A binder at this site has to cover exposed aromatic and aliphatic side chains while accommodating the acidic and basic groups that lie among them, on a surface built from strands and loops. The target is the WSC domain-containing protein ARB_07867-like from Haliotis rufescens, possibly just one domain of it. All structures and binding effects here are computed, not measured, and may be mistaken.

Target sequence: MGCYPDDPNRMLKDFREESDVMTREWCLVKCREGNYTFAGLEHYTHCFCGDSYVESVYPKKAESECNTPCTGNPQQMCGGVWRLSVFICR

Starting minibinder, 88 residues: MSFEERKRRMEAIGERLAAAAGDGGYDAVMADITAIQYALMSIDDALPDDPEGRARIHFIMTINFDLDTIKDVIRRRHKERQAKKENQ

A model of the two together, with the target as the first chain:
Amino acid sequence: MGCYPDDPNRMLKDFREESDVMTREWCLVKCREGNYTFAGLEHYTHCFCGDSYVESVYPKKAESECNTPCTGNPQQMCGGVWRLSVFICR
Amino acid sequence: MSFEERKRRMEAIGERLAAAAGDGGYDAVMADITAIQYALMSIDDALPDDPEGRARIHFIMTINFDLDTIKDVIRRRHKERQAKKENQ
Repeated sequence: MGCYPDDPNRMLKDFREESDVMTREWCLVKCREGNYTFAGLEHYTHCFCGDSYVESVYPKKAESECNTPCTGNPQQMCGGVWRLSVFICR
Repeated sequence: MSFEERKRRMEAIGERLAAAAGDGGYDAVMADITAIQYALMSIDDALPDDPEGRARIHFIMTINFDLDTIKDVIRRRHKERQAKKENQ
């Protein structure tokens, strides 16, 4: 889905986990196991999951703002500073 | 310090804050932690995009995620209290 802004209220509110070896696949698996619609990766190591978000509060940003590599696979971007790389977990 | 030990320490702080706040203090303590997180976020916004600035941003982001862990515990204890009241 692209790169999205985050804030302390959190765009995706239903699940959060950190991994020292984070990958996009790891986060997608976690969110799928919890039966959530969205997965979002933030700042190298964090995974968020949620069923919905408020689009007017969290408008899409340029992909270049999601520029922090995943600790488990540096060829992948895991969001950025207060930025989520968001995927649909279906 | 390992990720698990840091998480354990933050969860312990959350337990103490949940107990001190009780039901009546829940909204206030959650709002205060959130306000701290927004203050930290404003510092991140002001830091330069060079190696030293990025290192400081990383540290501040770590603190924000620790505050999320604290909030998670407080929220969980509040839900448990509400569930017990509904089952009485």

Binder helix 1 reaches target E18, and helix 2 lies against the target loop residues D7, P8, N9 and W82. Helix 3 runs from target V81 and W82, across a patch formed by E42, H43, H46 and F48, to R10 and R16. This design is the first running best.

Y38W, in helix 2, leaves predicted binding essentially unchanged. Tryptophan still rests against target D7 and P8 but lacks the tyrosine's hydrogen bonds to D7 and N9, suggesting that those bonds are dispensable. The replacement is not carried forward.

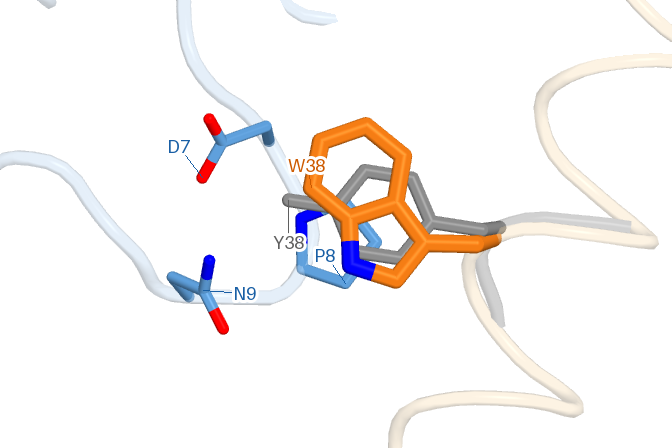
Y38W beside target D7, P8 and N9, with the old side chain gray, the new one orange and target residues blue. Dashes in these pictures mark polar contacts in a single prediction; the description keeps to bonds found in a majority of the models.

F65L, in helix 3, is predicted to impair binding. Leucine keeps target H46 and F48 but trades E42 and H43 for R16 and E18. Despite new contacts elsewhere, a branched side chain seems a poor substitute for the flat ring, and F65 stays.

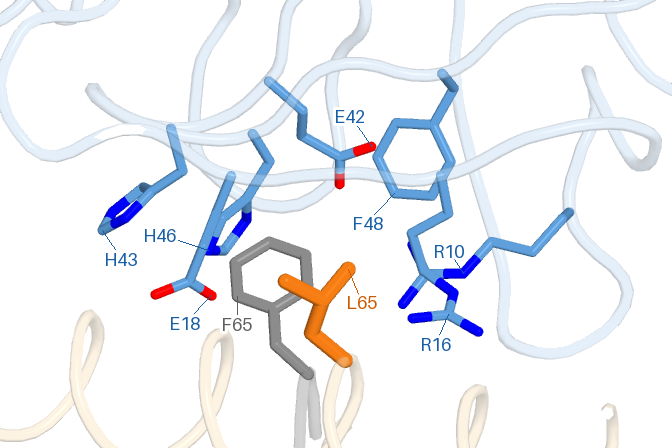
F65L among target R16, E18, E42, H43, H46 and F48.

R6K, in helix 1, is predicted to be tolerated. The arginine's salt bridge to target E18 disappears and lysine finds no lasting partner, so this ion pair probably contributes little. The running best keeps R6.

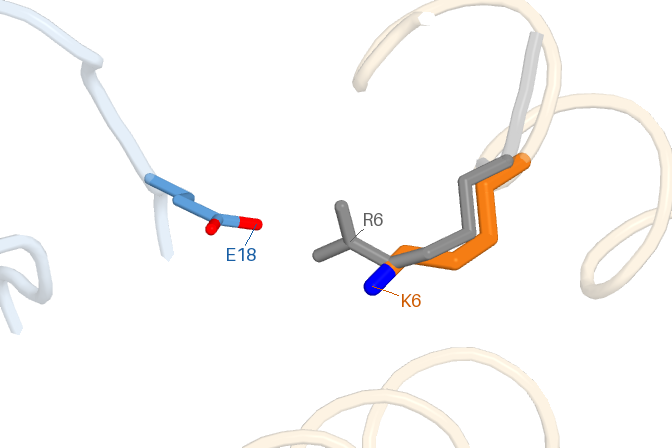
R6K next to target E18.

The variant combining R6V, Y38L, D44L and M61T ranks lower. It gives up the salt bridge to target E18 and hydrogen bonds to D7, N9 and W82. In helix 3, threonine reaches only target H43, where methionine also spanned V81 and W82. Less nonpolar coverage may matter, but no single replacement can be blamed, and none is kept.

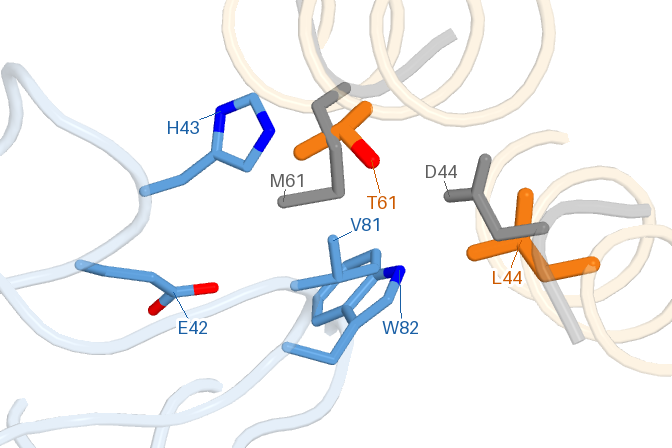
M61T and D44L with target E42, H43, V81 and W82.

With F3I, in helix 1, predicted binding is improved. Phenylalanine met only target E18, whereas isoleucine lies along E18, S19 and D20, and binder F65 gains contact with target R10. The branched side chain may fit better where this strand turns into a loop. This variant becomes the running best.

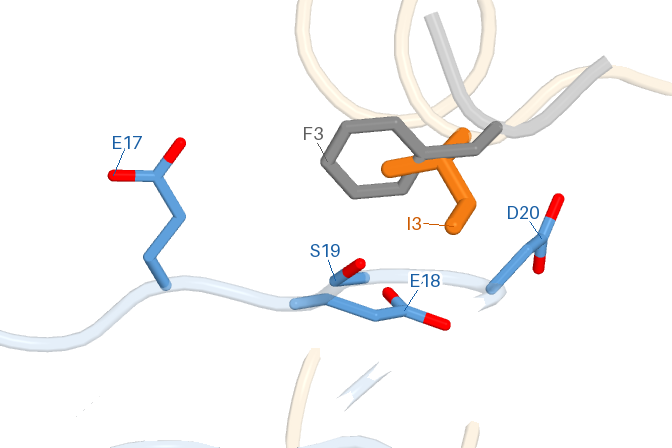
F3I along target E17, E18, S19 and D20.

D72Q, in helix 3, reduces predicted binding. Aspartate forms a salt bridge with R16 on a target strand, while neutral glutamine only grazes it. The negative charge appears to matter here, so D72 is retained.

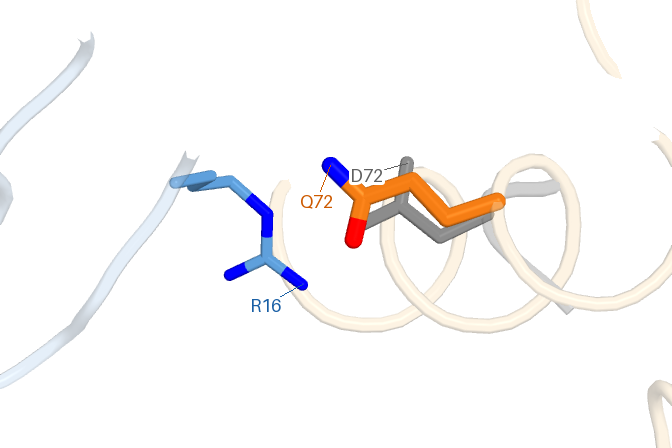
D72Q opposite target R16.

Together, Y38F, M41R, A55K and F65S leave the ranking about level and are not adopted. Binder F38 loses the tyrosine's hydrogen bonds, R41 bonds to the backbone of target D6 while approaching the like-charged R83, and K55 has no steady contact. S65 exchanges the ring's contacts for hydrogen bonds to target R16 and E18, and binder D68 gains a salt bridge to that arginine. The new polar interactions may offset the losses.

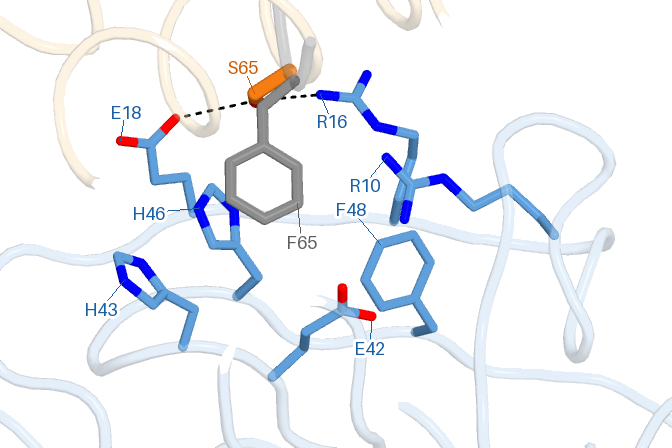
F65S amid target R10, R16, E18, E42, H43, H46 and F48.

I57V, M61Q, F65H and D68L, all in helix 3, make predicted binding much weaker. V57 still meets target V81, but Q61 loses target W82, and H65 retains only H46 of the phenylalanine's partners. L68 cannot form the salt bridge to target R10, which now has binder D72 as a partner but also binder R75 nearby. Polar groups on nonpolar surface and a leucine between arginines are both plausible costs. The set is dropped.

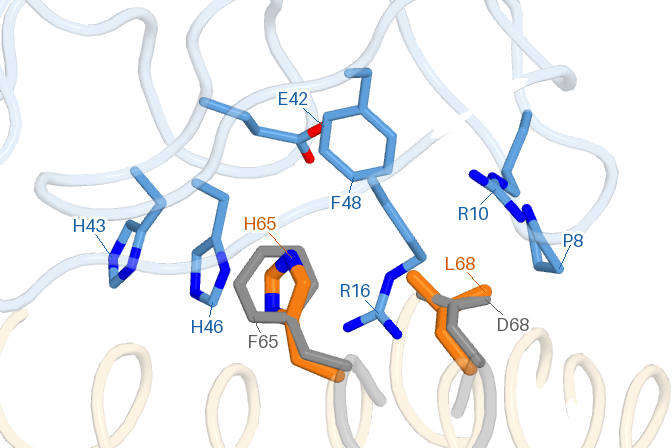
F65H and D68L near target R10, R16, H43, H46 and F48.

The combination of E11D, V29A, Y38W and D44I is predicted to be advantageous. Binder positions 11 and 29, in helices 1 and 2, have no steady target contact before or after. W38 again covers target D7 and P8 without hydrogen bonds. In helix 2, I44 exchanges a hydrogen bond to target W82 for nonpolar contact with V81, which binder M61 now also reaches. A better hydrophobic cluster is a possible explanation, though D44I is not tested alone. All four replacements enter the running best.

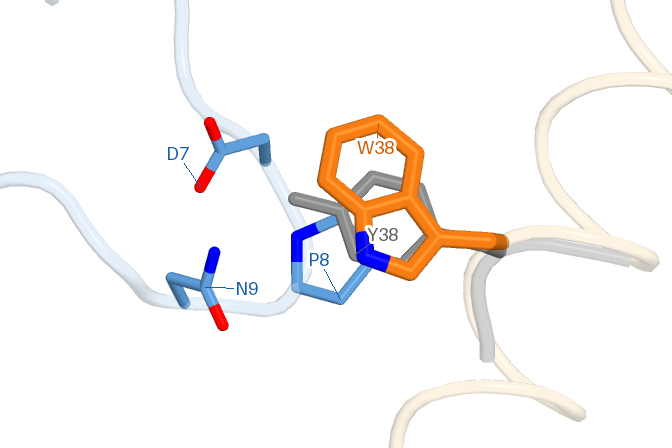
Y38W against the target loop residues D7, P8 and N9.

After H58L, in helix 3, predicted binding is about the same. Histidine sits against target H43 and Y44, and leucine merely brushes them, which suggests that close contact here adds little. H58 remains.

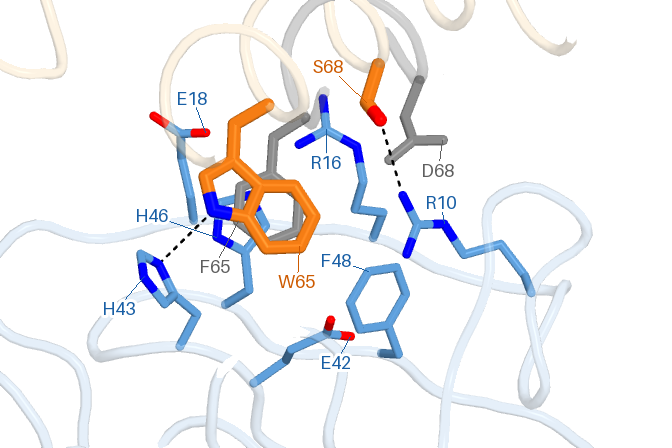
H58L beside target H43 and Y44.

A variant with R6V, M41K, F65W and D68S ranks far lower and is discarded. W65 keeps the phenylalanine's partners and adds a hydrogen bond to target H43, while K41 touches target D7 and W82. However, the salt bridge to target E18 is gone, the one to R10 becomes a hydrogen bond from serine, and binder K71 releases the backbone of target P8. Losing the charge at 68 may contribute, but the effects cannot be separated.

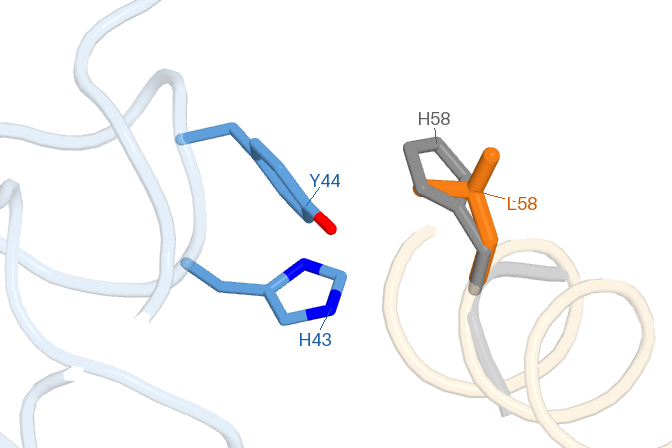
F65W and D68S with target R10, R16, E42, H43, H46 and F48.

F65N is predicted to be damaging and is not kept. Asparagine hydrogen-bonds to target H46 but abandons E42, H43 and F48, and binder M61 slips off target V81. The polar bond apparently does not repay the lost coverage.

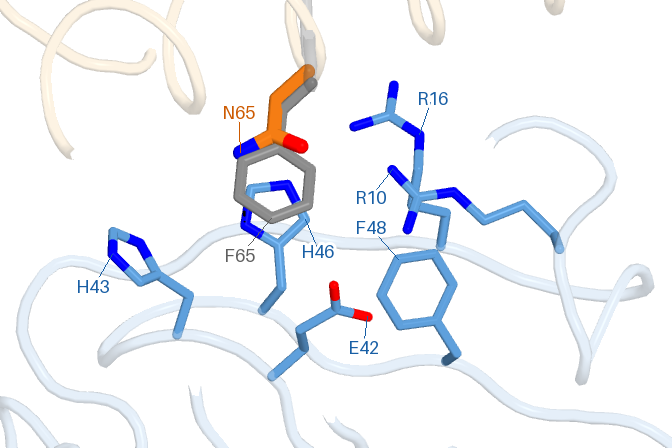
F65N facing target E42, H43, H46 and F48.

With F65H alone, predicted binding is greatly reduced, so phenylalanine stays. Although aromatic, histidine contacts only target H46, and binder M61 again loses target V81. A smaller, more polar ring seems unable to span the patch, but the contacts do not explain why the penalty exceeds that of asparagine.

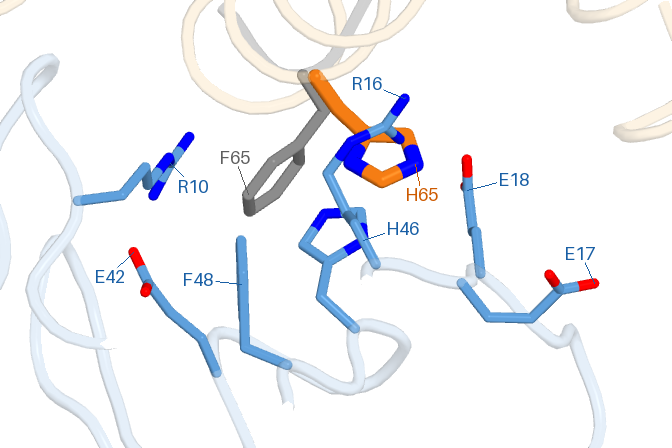
F65H near target R16, E18, E42, H46 and F48.

R6Y, M41Q, H58Q and M61E together are predicted to impair binding severely, and the binder adopts a different pose. Y6 meets target H43 in place of E18, Q41 and Q58 have no stable partners, and E61 offers only a backbone hydrogen bond to target W82. Making both methionines polar may remove a nonpolar seat for W82, although the shifted pose obscures individual effects. The running best stands.

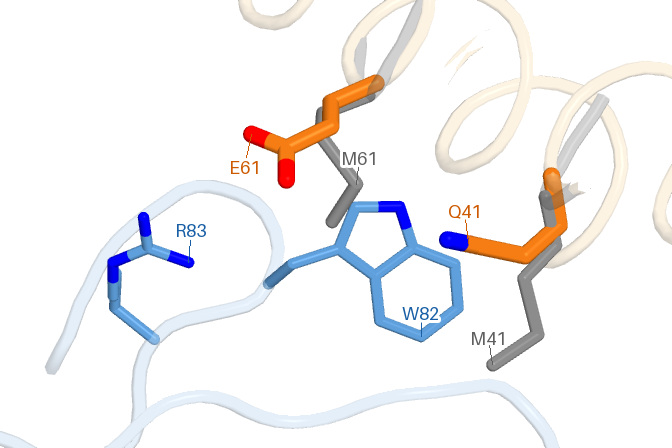
M61E and M41Q near target W82 and R83, with the old binder laid onto the new pose.

For I3M, M41E, N64Q and F65L combined, predicted binding is far weaker, and none is carried forward. Much of the interface survives: M3 adds target T45, E41 and Q64 still meet target W82, and L65 loses only target E42. F65L was unfavorable alone, and a charge beside W82 may be costly to desolvate, but the contacts do not account for so large a drop.

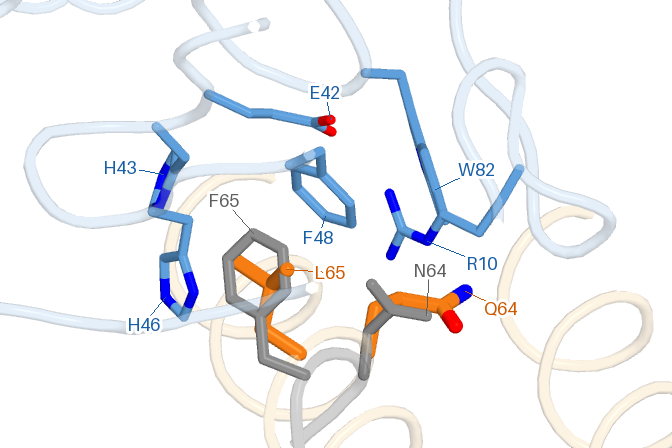
F65L and N64Q with target E42, H43, H46, F48 and W82.

F65S by itself ranks lower and is set aside. Serine hydrogen-bonds to target R16, E18 and H46 but leaves E42, H43 and F48, while binder M61 loses target V81. Its earlier tolerance may therefore have depended on the accompanying replacements or on the different running best.

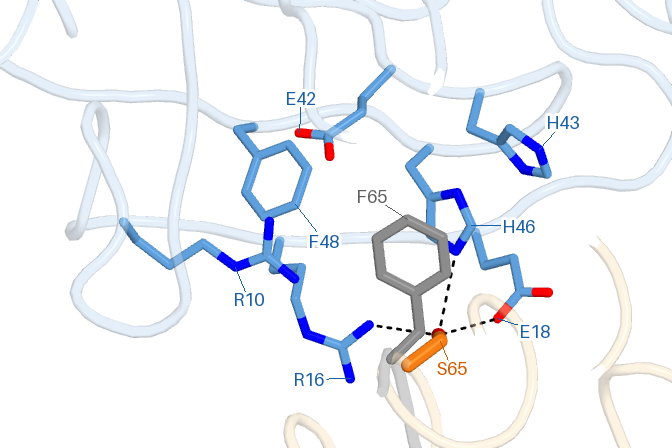
F65S among target R16, E18, E42, H43, H46 and F48.

The best design overall carries F3I, E11D, V29A, Y38W and D44I. It ranks far higher than the start, and its interface is predicted with confidence.

Final sequence: MSIEERKRRMDAIGERLAAAAGDGGYDAAMADITAIQWALMSIIDALPDDPEGRARIHFIMTINFDLDTIKDVIRRRHKERQAKKENQ

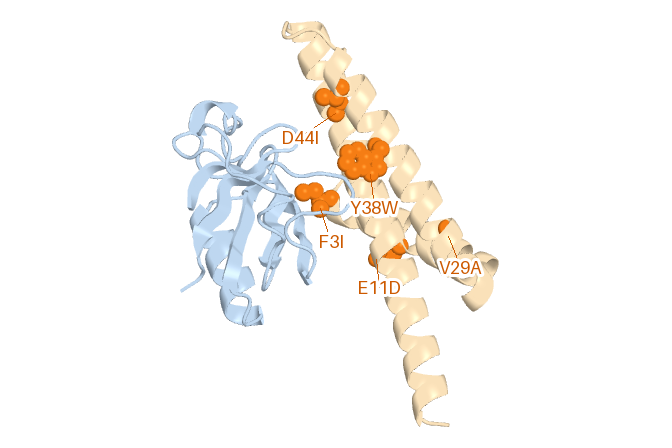
The whole final complex, with the target pale blue, the binder pale orange and side chains that differ from the start as orange spheres.

The predictions favor a nonpolar center flanked by acidic partners for the target's arginines. The clearest preferences are for phenylalanine at binder position 65, spanning target E42, H43, H46 and F48; aspartate at 72, paired with target R16; and isoleucine over phenylalanine at 3, along target E18 to D20. Combined replacements give less direct support for binder D68 opposite target R10, and for nonpolar M41, I44 and M61 around target V81 and W82. There is more freedom at binder position 38, which accepts tyrosine or tryptophan, and at 6 and 58, which tolerate lysine and leucine respectively.

The predictions argue against neutralizing the acids that face target R10 and R16, making binder position 61 polar, or placing a smaller or more polar side chain at 65 without compensating changes. On this surface, an added hydrogen bond seldom appears to make up for lost nonpolar coverage.